The target was a CinA C-terminal domain-containing protein from Pseudomonadota.

Target sequence: MPDLAFVPGDGNPVTPLERRVIATLAGQGLTVATAESCTAGLIAARLAEVPGSSRVLDRGWIVYANQGKCDELGVSPRVLEQHGAVSRAVVEAMALGALHKSRVDRAVAVTGIAGPGGGAPGKPVGTVWLAVAEEPSPVRCFKLQLSGQRNANRWIASQWGLRLLLDPQGAGSVGP

Starting antibody Fv, numbered sequentially along each chain: VH: QVQLVQSGAEVKKPGASVKVSCKASGYTFTSYWMHWVRQAPGQGLEWIGKINLYRGTAHFNQKFEDRATLTVDRSTSTVYMELSSLRSEDTAVYYCAKTSLSKDAYWGQGTTVTVSS VL: DIQMTQSPSSLSASVGDRVTITCRTSGNINNNLAWYQQKPGKAPKLLIYNANKLQDAVPSRFSGSGSGTDYTLTISSLQPEDFATYYCQHSTNGKATFGGGTKVEIK

Modelled complex:
């Protein structure tokens, strides 16, 4: 298994998606923030590889542990207890917290079970929730069921996070 | 209590500009956005745009992009909506509104703008 | 931009009637839909958000339903204070659009 590494900027091209996100949002004068659990900063890191990303990416939170979600993004401990970290309620709260604390135009949040362990009844390994928040829209939440291994799941989850930043409504093909 | 108090009624001639103010007080920490909506006599509601109160950036309904300007004076907690090149069709009540992404909505009392020759 | 068609534009009804108002969109808005009530000379009042969630202090006779591109506001038993104009509103990419409105009139 090859080492997974970010290879910043020495002639390695970013993918078309990251470049499209930065170009489109910069052209619209939009700023974004990320709130990441299972992807652990991968969405923000992928954005940061694009030259000019500082016009768009304001900040990101890595809120891997439940207490981090509470302390940093204001996620209710009761909501976490009732629904678990991988849930519509928690990912929605993460996105709202990121939007409100950063005061950016659009925020994306992701939480999920990348594997190989951590599955539960009703939430098998590969379950991922994403949310995107942008005034005046209600927060949109999306559920994915991914079937890859841990790092493939994390990568695919970050791909959908980038797509939601690019087009919160046009990502309707993602599905709930 | 959230209060949004708007400036008084305006009468303008075609081709002029109007600037309506909206002073906010007591608002909650749920949003940093102010929206503007208008309603022509006997007509429906029409969204004009929104402004990020922290960053000062604004986004508009495409219909208004060329003529509308939104600004904020943070020192007085006041948002301004300016509409230029006025036409008789711009006669309307103009509302500022502070909405939450979840469920809160607060509206100003409305400002009547009349455009007549 | 996603187009929005609200119907009917007006209706006449009696106290106690069940009233149904619809909004259709040109593309899926994923329940990003609100319903507002407006009385003459007053600012709009939010009734329903996220398609089917009742705002605090709004009577339970109001309900929202639908998904995708088709959404409905229902008033189960019309009351005298419910004669007003109703608007749907959706949001996409941080922009908002209102429906054309439905005026609910006495009889």
């Amino acid at each position: 298994m090859p080492d997974l590494a970010f290879v910043p900027g020495d002639g390695n091209p970013v993918t078309p998606l990251e470049r499209r996100v930065i170009a489109t949002l910069a052209g619209q004068g939009l700023t974004v923030a990320t709130a990441e659990s299972c992807t652990a900063g991968l969405i923000a890191a992928r954005l940061a590889e694009v030259p000019g990303s500082s016009r768009v990416l304001d900040r990101g939170w890595i809120v891997y542990a439940n207490q981090g979600k509470c302390d940093e993004l204001g996620v209710s401990p009761r909501v976490l207890e009732q629904h678990g970290a991988v849930s519509r309620a928690v990912v929605e709260a993460m996105a709202l917290g990121a939007l409100h604390k950063s005061r950016v135009d659009r925020a994306v949040a992701v939480t999920g079970i990348a594997g190989p362990g951590g599955g539960a009844p009703g939430k098998p390994v590969g379950t991922v929730w994403l949310a995107v928040a942008e005034e005046p829209s209600p927060v949109r939440c999306f559920k994915l069921q991914l079937s890859g291994q841990r790092n493939a799941n994390r990568w695919i989850a970050s791909q959908w996070g980038l797509r939601l930043l690019l087009d919160p409504q046009g990502a309707g093909s993602v599905g709930p | 209590q959230v209060q949004l108090v708007q400036s008084g009624a305006e009468v303008k001639k075609p081709g002029a500009s109007v600037k309506v103010s909206c002073k906010a007080s007591g608002y909650t920490f749920t949003s940093y956005w102010m929206h503007w909506v208008r309603q022509a006599p006997g007509q429906g509601l029409e969204w004009i745009g929104k402004i990020n109160l922290y960053r000062g950036t604004a986004h508009f309904n495409q219909k208004f992009e060329d003529r509308a300007t939104l600004t904020v004076d943070r020192s007085t907690s006041t948002v301004y909506m300016e509409l230029s090149s006025l036409r008789s069709e711009d006669t309307a009540v103009y509302y500022c509104a502070k909405t939450s992404l979840s469920k809160d909505a607060y509206w100003g009392q409305g400002t009547t703008v009349t455009v007549s020759s | 931009d996603i187009q929005m068609t609200q119907s009917p534009s007006s209706l006449s009804a009696s106290v106690g009637d069940r009233v149904t108002i619809t909004c259709r969109t040109s593309g899926n808005i994923n329940n990003n839909l609100a319903w507002y009530q407006q009385k003459p000379g007053k600012a709009p009042k939010l009734l329903i958000y996220n398609a089917n969630k009742l705002q605090d202090a709004v009577p339970s006779r109001f309900s929202g339903s639908g998904s995708g591109t088709d959404y409905t506001l229902t008033i189960s038993s019309l009351q005298p204070e419910d004669f007003a104009t109703y608007y749907c509103q959706h949001s996409t990419n941080g922009k908002a659009t209102f429906g054309g409105g439905t005026k609910v009139e006495i009889k």

All structures and outcomes here were computed, so each verdict is a prediction rather than a measurement.

Heavy-chain T57→D, in CDR-H2, probably left the antibody binding the target less tightly than the starting design did. Neither version could be placed reliably on the target, so no contacts explained the cost of the added negative charge. The starting design remained the current lead.

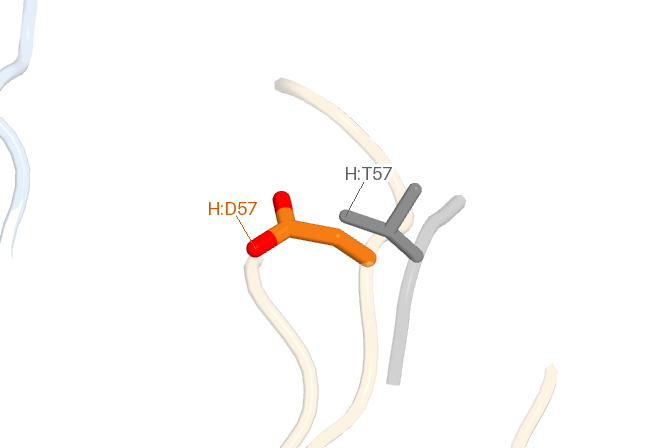
Heavy-chain T57→D, with the old side chain in gray and the new one in orange; target residues, blue in other close-ups, were too distant to draw. Dashes in these pictures mark polar contacts in a single prediction; the text counts only contacts that most of the models share.

The modeled complex suggested that heavy-chain N52→S, in the same loop, loosened binding relative to the current lead. Serine offered a shorter polar side chain than asparagine, but with the binding geometry uncertain both before and after, the cause stayed unclear. N52 was kept.

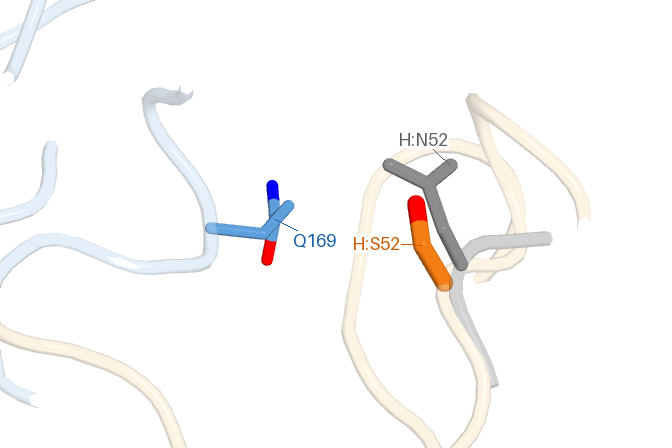
Heavy-chain N52→S, with target Q169.

Our model suggested that heavy-chain L101→K, in CDR-H3, enhanced recognition of the target. The antibody now took up a defined position, with the lysine just grazing target E135. A positive charge near that glutamate may have suited the site better than a hydrophobic leucine, although no salt bridge appeared. This design became the current lead.

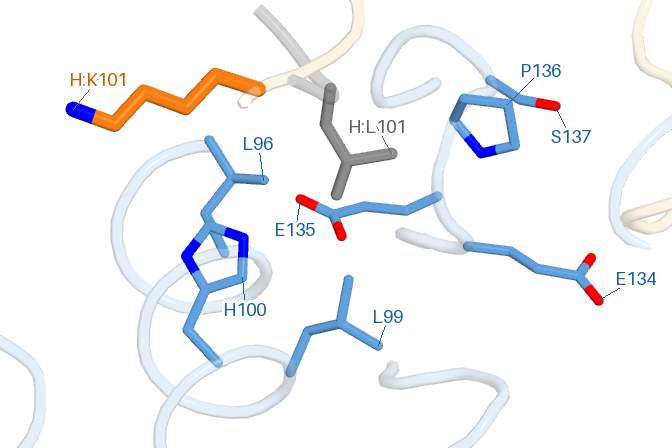
Heavy-chain L101→K, with target L96, L99, H100 and E134 through S137.

Heavy-chain S102→G, one step along CDR-H3, probably made binding much weaker than in the current lead. The serine had only brushed target P136, yet with glycine the antibody no longer had a reliable placement. Removing the hydroxyl and freeing the backbone may have cost the loop its binding shape. The mutation was dropped.

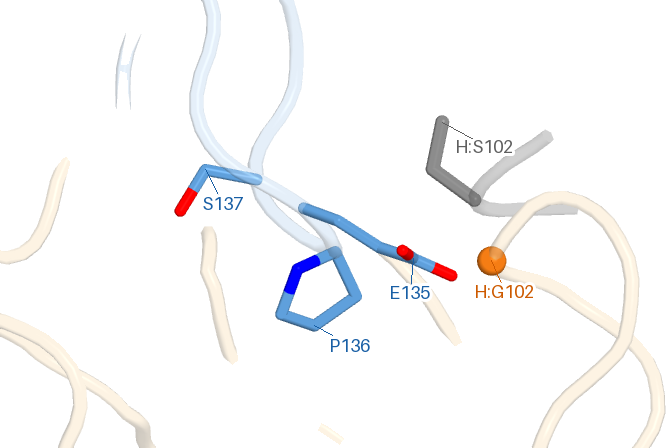
Heavy-chain S102→G, with target E135, P136 and S137.

Modeling of the complex suggested that heavy-chain H35→S, in CDR-H1, greatly loosened binding. The histidine had rested against target P136, and without it the arrangement of the partners became uncertain. Serine was presumably too small to replace the surface that the histidine ring offered the proline. The current lead kept H35.

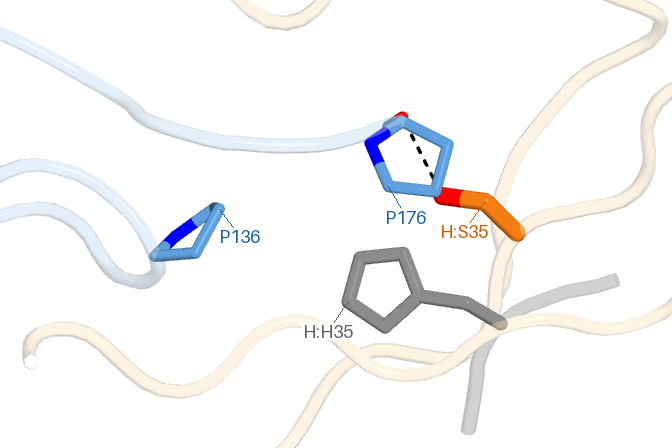
Heavy-chain H35→S, with target P136 and P176.

Our model indicated that heavy-chain D104→L, in CDR-H3, improved recognition. The aspartate had made no consistent contact, whereas leucine lay against target P136, plausibly a better match for that nonpolar ring. Heavy-chain H35 and T99 also gained hydrogen bonds to target E135, while heavy-chain Y32 lost its contact with target R103 and its hydrogen bonds to the backbone of target L99 and V104. The benefit may therefore have come partly from a resettling of the interface. The mutation joined L101→K in the current lead.

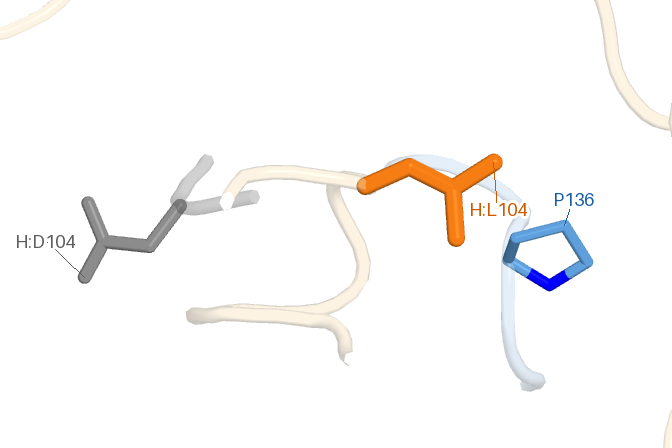
Heavy-chain D104→L, with target P136.

Heavy-chain N52→G probably left the antibody holding the target far less tightly. In the current lead, this CDR-H2 asparagine formed a hydrogen bond to the backbone of target R103; with glycine, no dependable complex emerged. Since serine had also fared worse in the starting background, the reach and bonding geometry of the amide seemed to matter. N52 stayed.

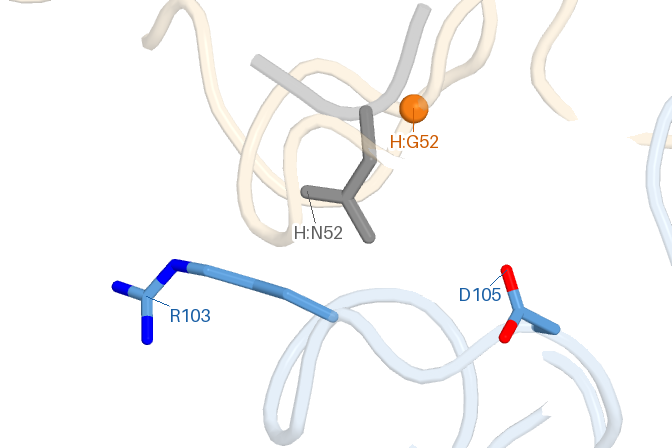
Heavy-chain N52→G, with target R103 and D105.

The modeled complex suggested that light-chain K95→L, in CDR-L3, loosened binding sharply against the current lead. Lysine had made glancing contact with target P136, and leucine made no lasting contact at all. So small a change in contacts did not account for so large a loss. The lysine was retained.

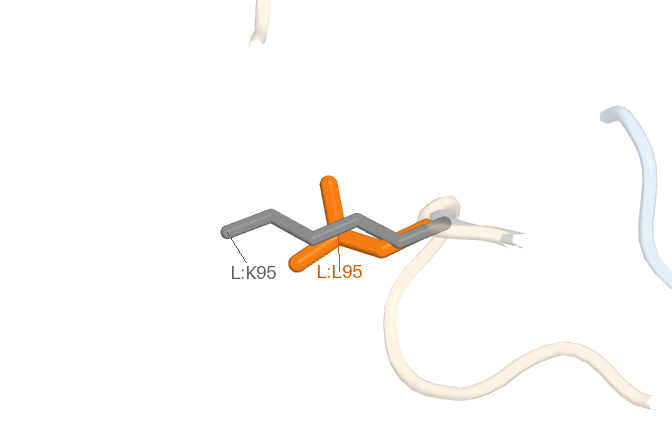
Light-chain K95→L, with no target residue near enough to draw.

Our model suggested that heavy-chain S102→Y strongly hindered recognition. In the current lead, the serine skimmed target L96, L99 and the stretch from E134 to V139. Tyrosine pressed against target L96, P136 and S137, and new hydrogen bonds linked heavy-chain S31 to target E135 and light-chain N30 to target R140. However, heavy-chain H35 lost its hydrogen bond to target E135, and both it and heavy-chain T99 stopped packing against that glutamate. The bulky ring may have wedged apart a close fit. With glycine also disfavored, the position appeared to suit a small polar side chain, and serine stayed.

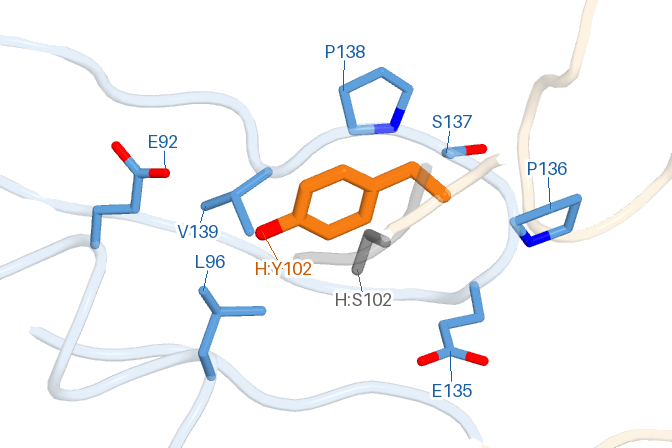
Heavy-chain S102→Y, with target E92, L96 and E135 through V139.

Light-chain N32→V, in CDR-L1, probably left binding about as tight as before. Asparagine had lain against target P138 and R140 and formed a hydrogen bond with target Q169. Valine gave up the bond but stayed in contact with all of these residues, which suggested that packing mattered more here than that particular bond. The current lead was unchanged.

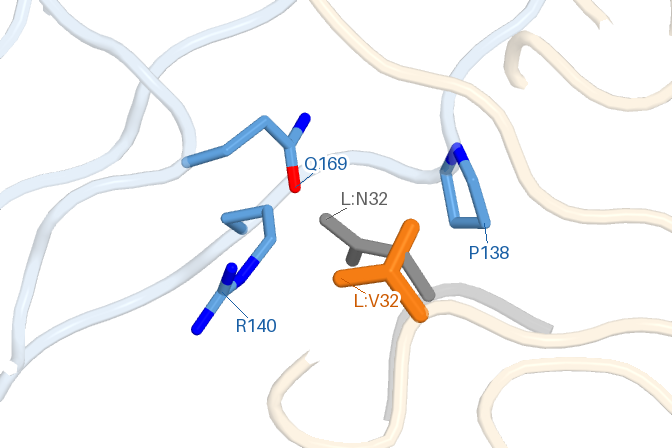
Light-chain N32→V, with target P138, R140 and Q169.

In the modeled complex, light-chain N32→Q loosened binding. The longer amide preserved the contact with target P138 and the hydrogen bond to Q169, and added a bond to the P138 backbone, but it no longer lay against target R140. Elsewhere, heavy-chain H35 let go of target E135, and heavy-chain Y32 of target H100. The extra length may have shifted the antibody enough to outweigh the local gain. The design was set aside.

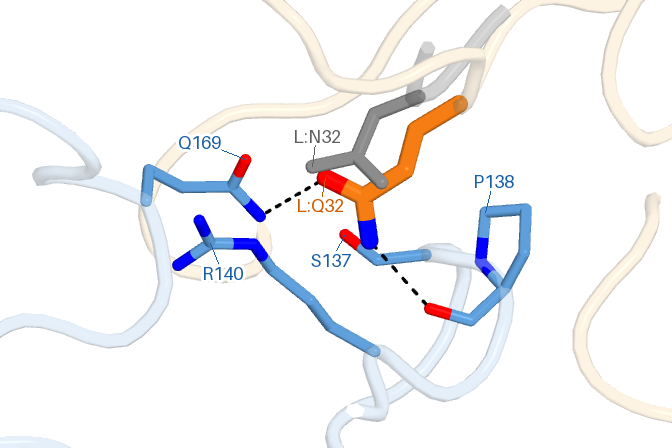
Light-chain N32→Q, with target S137, P138, R140 and Q169.

According to our model, light-chain G94→K, in CDR-L3, severely hindered recognition. The glycine had used its backbone to form a hydrogen bond with target E134, whereas the lysine design could not be positioned with confidence. A positive charge beside a glutamate might look attractive, but this spot may have needed glycine's small size or its unusual backbone angles. G94 was kept.

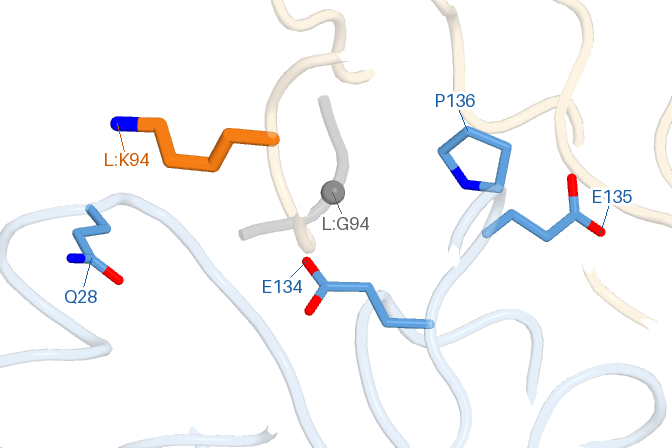
Light-chain G94→K, with target Q28, E134, E135 and P136.

Light-chain N32→S probably weakened binding relative to the current lead. Serine still met target P138 but lost asparagine's contacts with target R140 and Q169. Heavy-chain Y32 picked up target R103, while heavy-chain H35 again parted from target E135. Serine and glutamine had both given up the R140 contact that valine preserved, pointing to a preference for intermediate size. Asparagine remained.

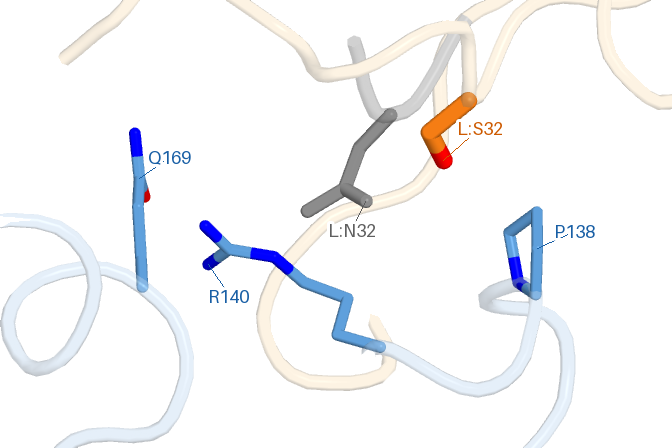
Light-chain N32→S, with target P138, R140 and Q169.

The modeled complex suggested that heavy-chain K103→V, in CDR-H3, greatly tightened binding. Lysine had found no stable partner on the target, while valine settled against target P138. Light-chain N32 gained a hydrogen bond to target S137, and light-chain N50 gained one to target R140, although light-chain T92 lost contact with target Q169. A compact hydrophobic group likely fitted the proline better than a long charged one, and may have helped seat the light chain. The mutation was carried into the current lead.

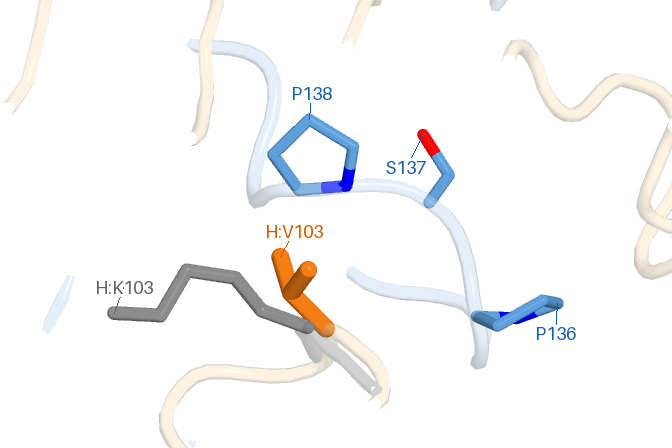
Heavy-chain K103→V, with target P136, S137 and P138.

Our model suggested that light-chain A96→I, in CDR-L3, greatly impaired recognition. Alanine had scarcely reached target P136. Isoleucine made fuller contact with it, as did heavy-chain S102, and light-chain S91 gained a hydrogen bond to target S137. Yet heavy-chain H35 lost both its hydrogen bond and its packing with target E135, and heavy-chain S31 no longer lay against target H100. The added bulk may have nudged the target loop out of its preferred position. Alanine was retained.

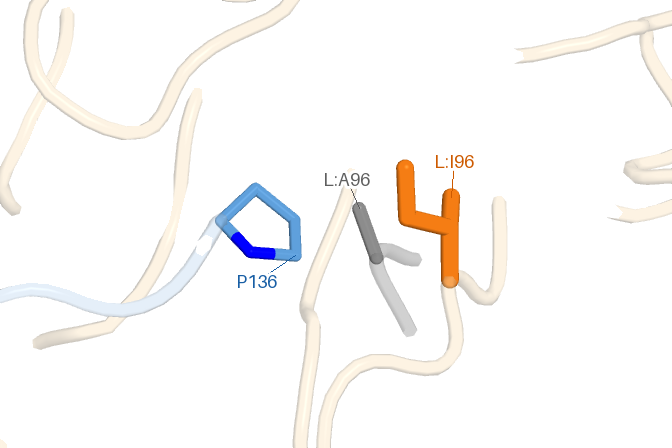
Light-chain A96→I, with target P136.

The best design of the series carried heavy-chain L101→K + D104→L + K103→V. It was predicted to bind far better than the starting design, with a confidently modeled interface.

Its sequence: VH: QVQLVQSGAEVKKPGASVKVSCKASGYTFTSYWMHWVRQAPGQGLEWIGKINLYRGTAHFNQKFEDRATLTVDRSTSTVYMELSSLRSEDTAVYYCAKTSKSVLAYWGQGTTVTVSS VL: DIQMTQSPSSLSASVGDRVTITCRTSGNINNNLAWYQQKPGKAPKLLIYNANKLQDAVPSRFSGSGSGTDYTLTISSLQPEDFATYYCQHSTNGKATFGGGTKVEIK

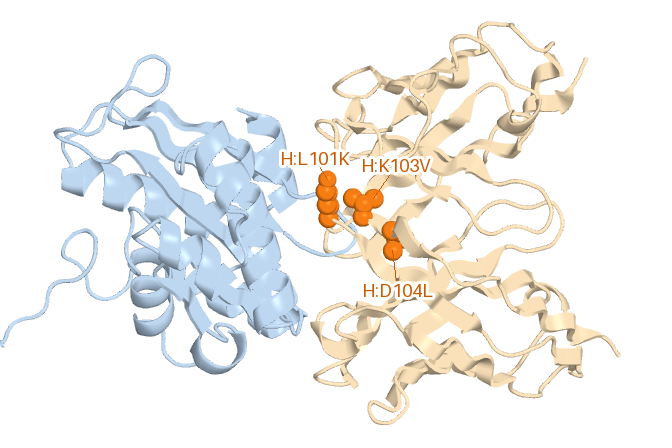
The whole complex, with the target in pale blue, the antibody in pale orange and the side chains of heavy-chain L101→K + D104→L + K103→V as orange spheres.

Overall, the predictions favored an antibody that enclosed the target loop from E135 to P138, giving its prolines nonpolar partners and its polar groups hydrogen bonds. Heavy-chain L104 and V103 covered target P136 and P138, respectively, where charged residues had made no steady contact. Heavy-chain H35 and T99 bonded to target E135, while heavy-chain K50 and S102 and light-chain S91 bonded to the loop's backbone. Hydrophobicity was not favored everywhere: lysine outperformed leucine at both heavy-chain 101 and light-chain 95.

Around that center, the predictions favored asparagine at heavy-chain 52, which reached the backbone of target R103, and a medium-sized asparagine or valine at light-chain 32, against target P138 and R140. Other modeled contacts went untested by mutation. Heavy-chain S31 and Y32 met target H100, heavy-chain W33 and H59 met target D105, heavy-chain R55 formed a salt bridge with target D58, and light-chain N30 and N50 bonded to target R140.

The predictions argued against shrinking heavy-chain H35, N52 or S102, against aspartate at heavy-chain 57, and against adding bulk at heavy-chain 102 or light-chain 94 and 96. Extra local contact was not enough on its own: designs that gained it while losing the hydrogen bond between heavy-chain H35 and target E135 were consistently predicted to bind less well.